# Designing a nanobody against beta-hydroxyacyl-ACP dehydratase

The target was a beta-hydroxyacyl-ACP dehydratase from an unclassified member of the Spirochaetota.

Target sequence: MNELWHFLKNLTETDAHGISAETRLETGSLWFDGHFPGSPILPGIAQIAIVSDVLKEHAKRNSRDIAISGISRVRFRQFVRPGDTLQVTVTPDKHDPSVYKFRVLCNGQIACNGLMATAPRTRS

Starting nanobody, numbered sequentially: QVQLVESGGGLVQAGGSLRLSCAASGSISSAIAVGWYRQAPGKQRELVAAILGENAKDYADSVKGRFTLSRDNAKNTVYLQMNSLKPEDTAVYYCNVLKRRNYWGQGTQVTVSS

Predicted complex (target, then binder):
């Protein structure tokens, strides 16, 4: 059983060393809980968490353990609702390969974009 | 099951400061994200500030440079330091912890007068 709050499908590498994946938001997902009564909308931070999971899962498949070290320039462009399918793409930044430009598409249109920085996970 | 209780809201003049606290009944160290949302009258709840995982912080553009989010995992507490407050910051502020479930506090009112 996957411990993720969602299931990533079709995790693949793209041109320019990018990563692509998709997930469908089930109507019963607990991530909509309380957000908002009568008008369920996926919280913006949940979209960012999905992006982080794409990076972590890709790293894990390549025998690496990473943490998210930064988020910046995040813009939310439209609401995401139960039953929607999200397509996530991340592309390494040209100037800092530990930073990824991300886009979350909902039904073919941008729902969210920004930058996500990664670092190797350290354990003490 | 996590319960969240906000405190620190109130009435303050523009330019003033408030510090919001959110006490969690359970561990927040393993949370996917912790943070604060706000809801002004007649508007939808919006993200103010969040920490993703361990240290990745994000702020709404309207509060950058004025608000500082922090947390104390040992005390299971999340803080929002709000400086240079403006009337448009008037809202109910909600603590949020995202784990396998999305947890919300009851909210604390912040009112900024001119």
């Amino acid at each position: 059983m996957n411990e993720l709050w969602h299931f990533l499908k079709n995790l693949t590498e793209t041109d320019a060393h990018g990563i692509s994946a998709e997930t469908r938001l089930e109507t019963g997902s607990l991530w909509f809980d309380g957000h908002f009564p009568g008008s369920p909308i996926l919280p913006g931070i949940a979209q960012i968490a999905i992006v982080s999971d794409v990076l972590k899962e890709h790293a894990k498949r390549n025998s690496r353990d990473i943490a998210i070290s930064g988020i910046s320039r995040v813009r939310f462009r439209q609401f995401v609702r139960p039953g929607d399918t999200l397509q996530v793409t991340v592309t390494p930044d040209k100037h800092d390969p530990s930073v990824y430009k991300f886009r979350v598409l909902c039904n073919g249109q941008i729902a969210c974009n920004g930058l996500m920085a990664t670092a190797p996970r350290t354990r003490s | 099951q996590v319960q969240l209780v906000e405190s620190g809201g109130g009435l303050v003049q523009a330019g003033g400061s408030l510090r919001l606290s959110c006490a969690a009944s359970g561990s927040i160290s393993s949370a996917i994200a912790v943070g604060w949302y706000r809801q002004a009258p007649g508007k939808q709840r919006e993200l103010v500030a969040a920490i993703l995982g361990e240290n990745a912080k994000d702020y709404a553009d309207s509060v950058k440079g004025r608000f500082t989010l922090s947390r104390d995992n040992a005390k299971n507490t999340v803080y929002l330091q709000m400086n240079s407050l403006k009337p448009e910051d008037t809202a109910v502020y909600y603590c949020n912890v995202l784990k396998r479930r999305n947890y919300w506090g009851q909210g604390t009112q912040v009112t900024v007068s001119s």

All structures and outcomes here were computed by a prediction model rather than measured, and real binding may differ.

## The CDR2 and CDR3 contacts

In round 1 the binder took on L52T, and the predicted result was a loss of binding. L52, in CDR2, had packed against target A49, I68 and I71, a hydrophobic patch formed by helix and strand. Threonine is shorter and more polar, so it may have covered the patch poorly, and the model could not place the variant with confidence. The starting design remained the incumbent.

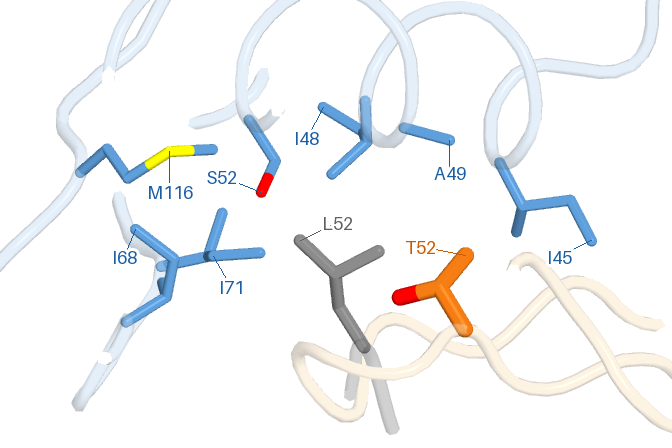
L52T near target A49, I68 and I71, with the old side chain in gray, the new one in orange and target residues in blue. In every panel, a dashed line is a polar contact in that particular model; the text goes by what most predictions agree on, which may be fewer bonds.

Following R101I in round 2, the binder was expected to hold the target less tightly. R101, in CDR3, had rested on target L30 and formed a salt bridge with D33. Isoleucine cannot pair with a carboxylate, which may explain why no reliable complex emerged.

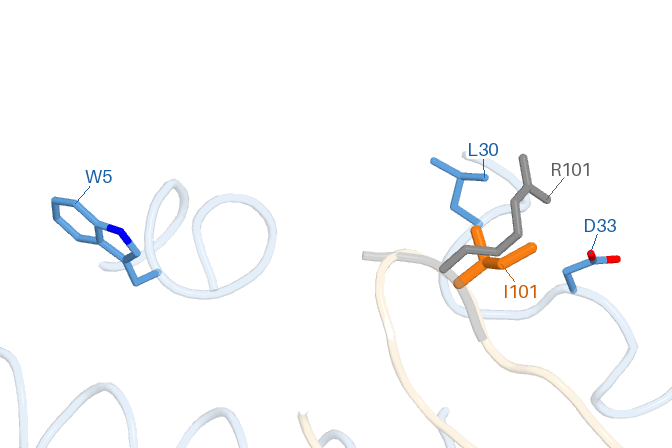
R101I beside target W5, L30 and D33.

For the L52T and N102T variant of round 3, predicted binding was weaker than the incumbent's. N102, in CDR3, had packed on target W31 and hydrogen-bonded to the backbone of W31 and D33. The variant's position was uncertain, but L52T had already lost alone, so little could be learned about N102T.

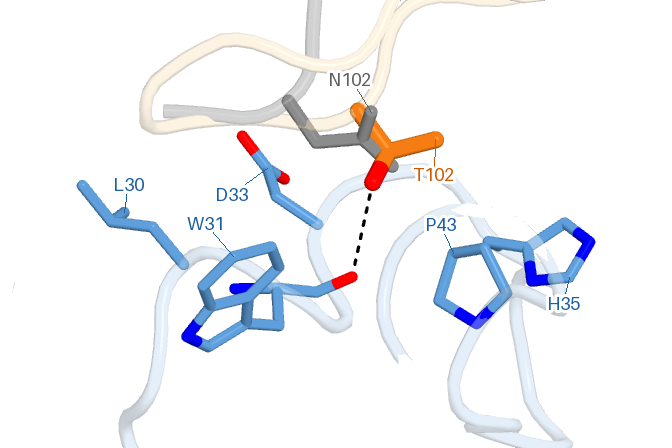
N102T near target L30, W31 and D33.

Modelled binding after L98K and K99R, in round 4, was weaker. In CDR3, L98 had lain against target W31 and A46, while K99 only grazed W5 and W31. Putting a charge into the leucine's nonpolar site was a plausible cause, although there was no dependable structure and neither mutation was tested separately.

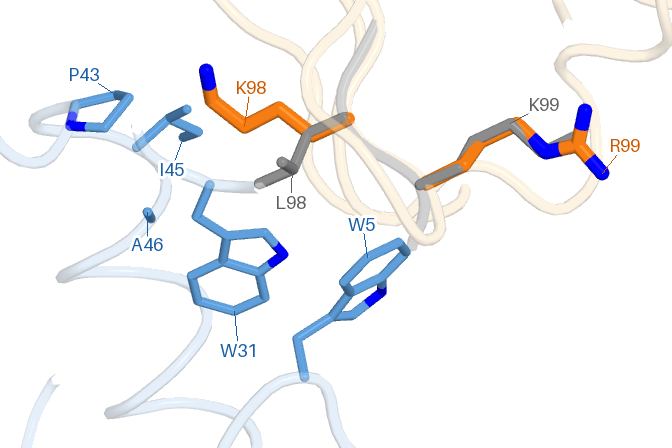
L98K and K99R near target W5, W31 and A46, with the variant laid onto the earlier design's pose.

When it came to K99I alone, in round 5, predicted binding got worse. The binder no longer settled convincingly on the target, a result that the lysine's faint contacts did not explain.

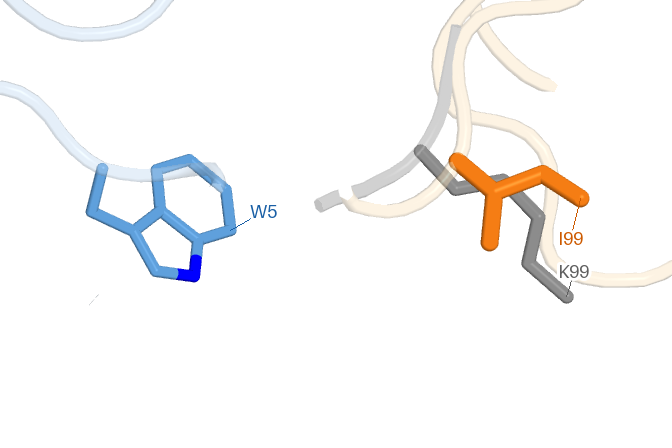
K99I beside target W5.

Round 6 combined L52G, D58E and L98H, giving a variant expected to be a weaker binder. D58, in CDR2, had sat against target I71 and V74. Glutamate lengthened that side chain, glycine removed the one at 52, and histidine made 98 more polar. Any of these could have left the binder without a clear placement.

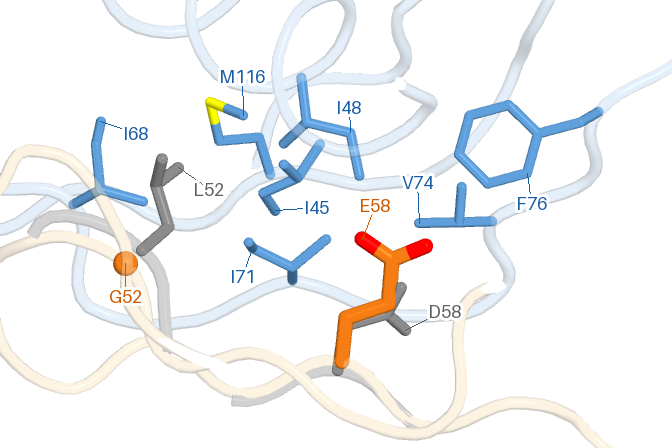
D58E and L52G near target I68, I71 and V74, with the variant overlaid on the earlier design's pose.

In round 7 the binder took on L52S, K99V and R101H, for a predicted loss of binding. Serine offered little to the target's hydrophobic patch, and histidine, short and mostly neutral, was a poor replacement for arginine opposite target D33. The arrangement was too uncertain to apportion blame.

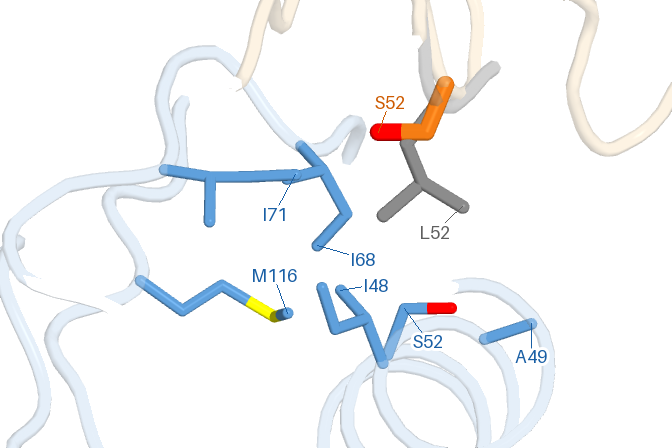
L52S near target A49, I68 and I71, with the variant superimposed on the earlier design's pose.

Following L52M, K57L and K99W in round 8, the binder was expected to bind less tightly. Methionine kept position 52 nonpolar, and the lysines had been peripheral, with CDR2's K57 just brushing target I71. Even so, no trustworthy complex formed, so adding hydrophobic groups was not sufficient here.

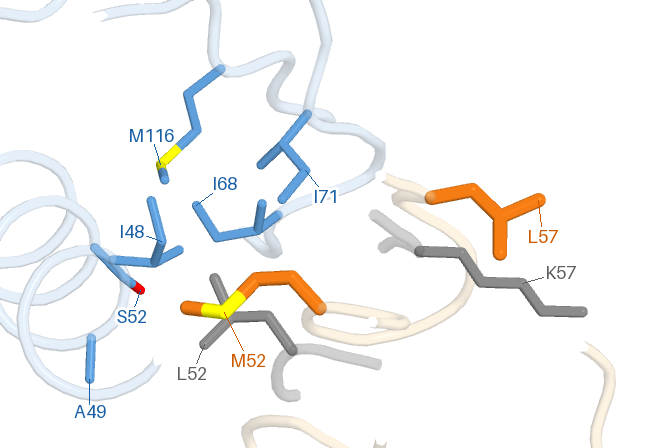
L52M and K57L near target I68, I71 and M116.

For L52G alone, in round 9, expected binding was weaker than the incumbent's. Glycine left nothing to lay against target A49, I68 and I71, and may also have loosened CDR2. The binder's location was unresolved.

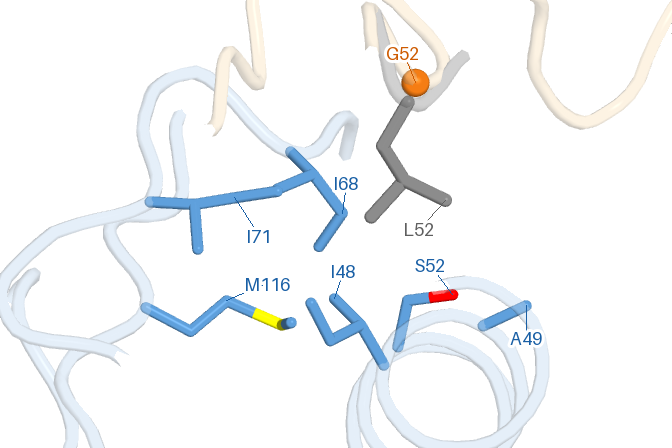
L52G facing target A49, I68 and I71, with the variant laid onto the earlier design's pose.

Predicted binding after E54Q and N55Y, in round 10, was weaker. In CDR2, E54 had formed a salt bridge with target R121, whereas N55 had no consistent partner. Losing the negative charge was a reasonable suspect, but without a credible structure the bulky tyrosine could not be excluded.

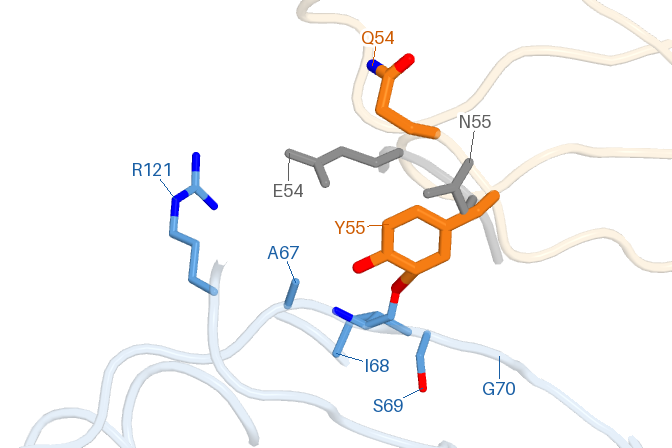
E54Q and N55Y near target residues A67 to G70 and R121.

When it came to L52Y, N55K and L98W, in round 11, modelled binding got worse. Large aromatic rings replaced the leucines that had met target I71 and W31, and a positive charge arrived next to binder E54. Crowding was possible, though the model gave no firm geometry to confirm it.

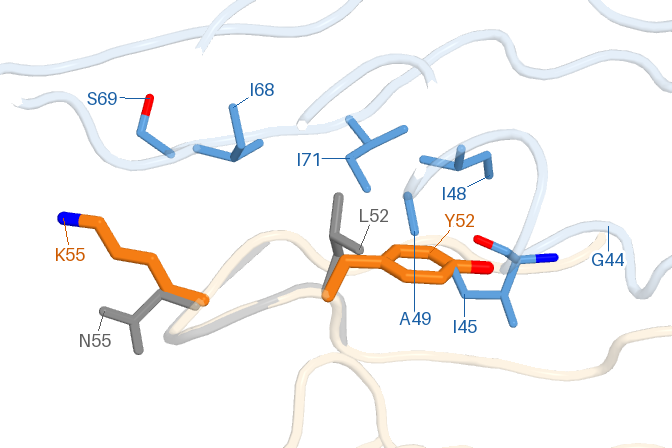
L52Y and N55K near target A49, I68 and I71, with the variant overlaid on the earlier design's pose.

As a variant of the incumbent, R100P in round 12 was a weaker binder by prediction. R100, in CDR3, had packed on target W5. Proline removed the long side chain and restricted the backbone, either of which might account for the poorly defined complex.

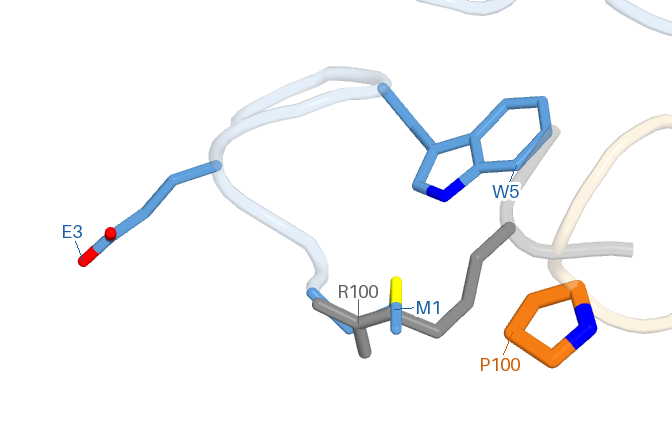
R100P near target M1, E3 and W5.

In round 13 the binder took on A56M and K99V, and a loss of binding was predicted. A56, in CDR2, had fitted against the target strand at I68, G70 and I71. Such a close approach may leave no room for methionine, but the docking was unreliable and the valine could also have contributed.

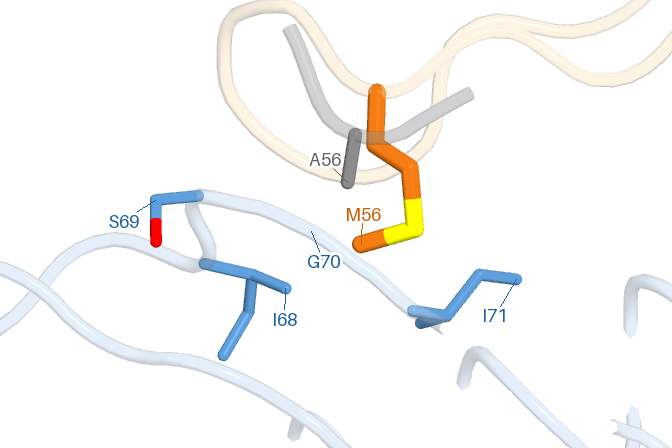
A56M beside target I68, S69, G70 and I71.

Following L52G and N102W in round 14, the binder was expected to attach less tightly, and it had no well-supported orientation. Tryptophan put a large ring where asparagine had bonded to the target backbone at W31 and D33. L52G had lost by itself, however, so the ring's own effect was unknown.

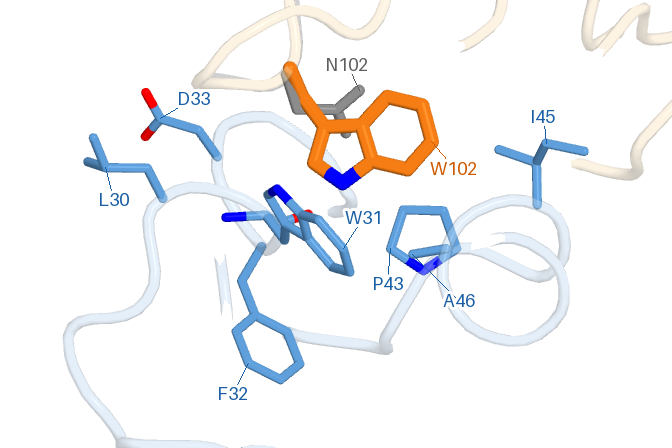
N102W near target W31, F32 and D33, with the variant superimposed on the earlier design's pose.

## CDR1 and the target helix

For the I32K, V34M and K99L variant of round 15, predicted binding was stronger than the incumbent's. In CDR1, I32 had packed only on target W5. Lysine kept that contact, added W31 and A49, and formed a salt bridge with D53 on the target helix. Its hydrocarbon stem and charged tip suited this mixed surface.

Binder M34 lightly touched target I45, where valine had made no steady contact, and L99 only skimmed W31. Elsewhere, binder L47 gained packing on target I45, L52 reached M116, and D58 bonded to the backbone of R73. The new salt bridge was an attractive explanation, but no mutation was isolated. All three were carried forward in the new incumbent.

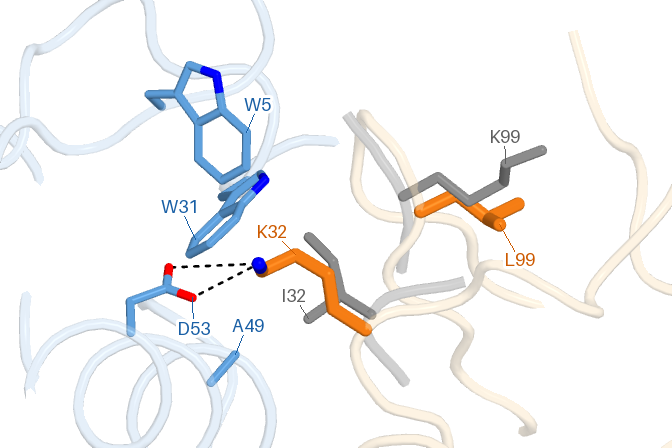
I32K and K99L near target W5, W31, A49 and D53.

## The target strand and the W31 region

Modelled binding after L52T and E54D, in round 16, was stronger. In the incumbent, L52 had spread over target I48, A49, S52, I68, I71 and M116, while E54 no longer had a stable partner. Threonine kept only I71. The shorter aspartate, however, formed salt bridges with target K56 and R121, packed on A67 and I68, and hydrogen-bonded to the I68 backbone.

These gains perhaps outweighed the lost packing, or the smaller threonine let CDR2 sit differently. L52T had lost in round 1, so its value seemed to depend on the surrounding sequence. Both mutations were kept.

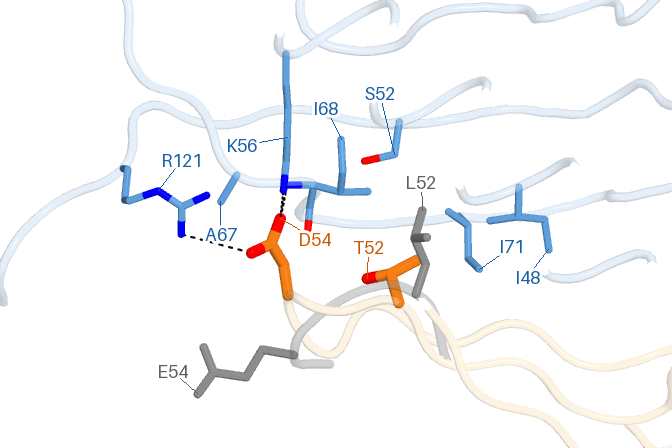
L52T and E54D near target K56, I68, I71 and R121.

When it came to N102T, in round 17, predicted binding got better. Threonine preserved the main-chain hydrogen bond with target L30 and the packing on W31. It gave up asparagine's bonds to the backbone of W31 and D33, and packed on D33 instead. A compact, branched side chain may have fitted this spot well enough to offset those bonds. This variant became the incumbent.

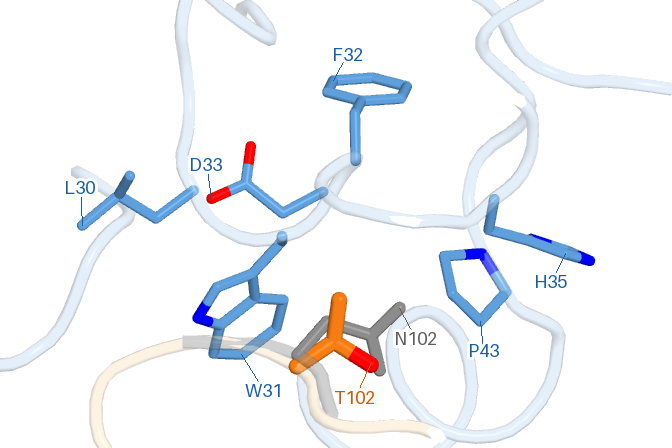
N102T beside target L30, W31 and D33.

As a variant of that incumbent, L98W in round 18 was expected to be a weaker binder. Tryptophan retained leucine's contacts with target W31, I45 and A46, and added A49. But binder R100 lost its backbone hydrogen bond to W31, T102 came off W31, and W104 came off target G34. The ring apparently displaced its neighbors, and leucine was retained.

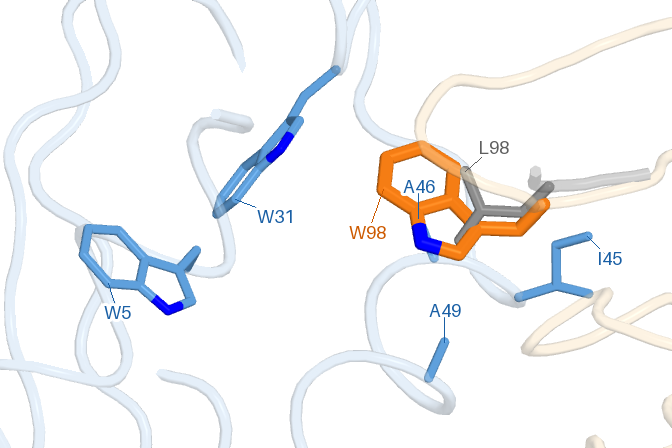
L98W among target W31, I45, A46 and A49.

In round 19 the binder took on A50V and D58Q, with a predicted loss of binding. In CDR2, A50 had scarcely reached target I45, I48 and I71, whereas valine packed on I45 and I48. Q58 kept aspartate's packing on target I71, S72 and V74, but traded hydrogen bonds to the R73 and V74 backbone for one to that of S72. Binder T52 also lost target I71. A short carboxylate may have suited that target loop better, or valine may have shifted CDR2. Neither mutation was kept.

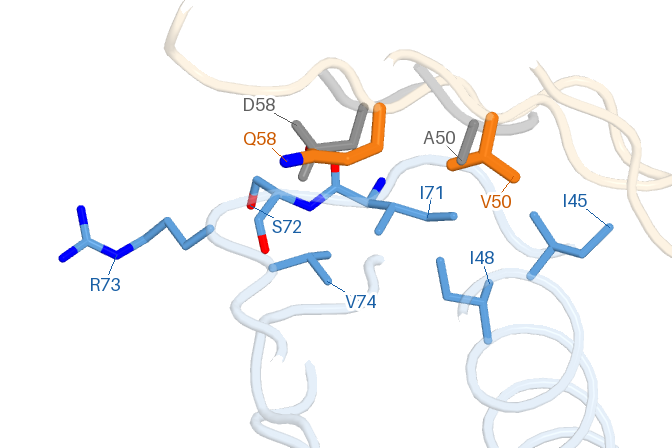
A50V and D58Q near target I45, I48 and residues I71 to V74.

## What the target wants

The best design came from round 17 and carried I32K, V34M, L52T, E54D, K99L and N102T. It was predicted to bind far better than the start, with moderate confidence in its interface.

Final sequence: QVQLVESGGGLVQAGGSLRLSCAASGSISSAKAMGWYRQAPGKQRELVAAITGDNAKDYADSVKGRFTLSRDNAKNTVYLQMNSLKPEDTAVYYCNVLLRRTYWGQGTQVTVSS

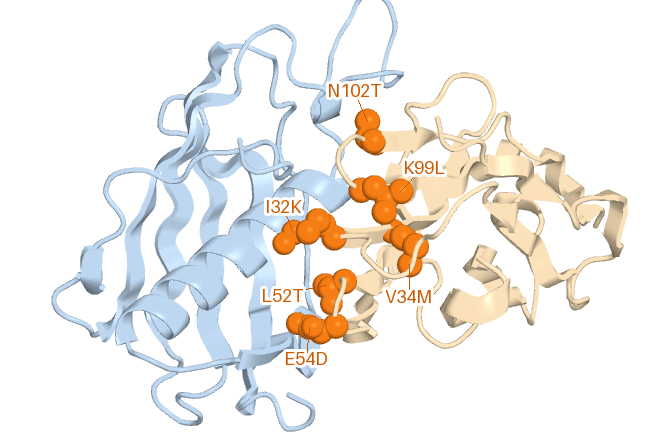
The final complex, with the target in pale blue, the binder in pale orange and side chains that differ from the start as orange spheres.

The predictions favored a nonpolar center around target I45, covered by binder A33, L47 and L98, with Y37 and N96 alongside. Around it they favored complementary charges: binder K32 opposite target D53, D54 opposite K56 and R121, and R101 opposite D33. The framework contributed too, with binder D61 pairing with target R75, R45 resting on F36, and W104 on G34, H35 and P43.

Along the target strand and the following loop, the preferred binder side chains were short: A56 against G70, D58 bonding to the backbone, and T52 on I71, though threonine succeeded only alongside D54 in the improved background. Near target W31, the model preferred leucine at binder 98, arginine at 100 and threonine at 102.

The predictions argued against glycine at binder 52, tryptophan at 98, proline at 100 and isoleucine at 99 or 101. More tentatively, since these changes came in groups, they disfavored removing the charge at 54 or enlarging 50, 56 or 58. Extra local contact was a poor guide when neighboring residues lost theirs.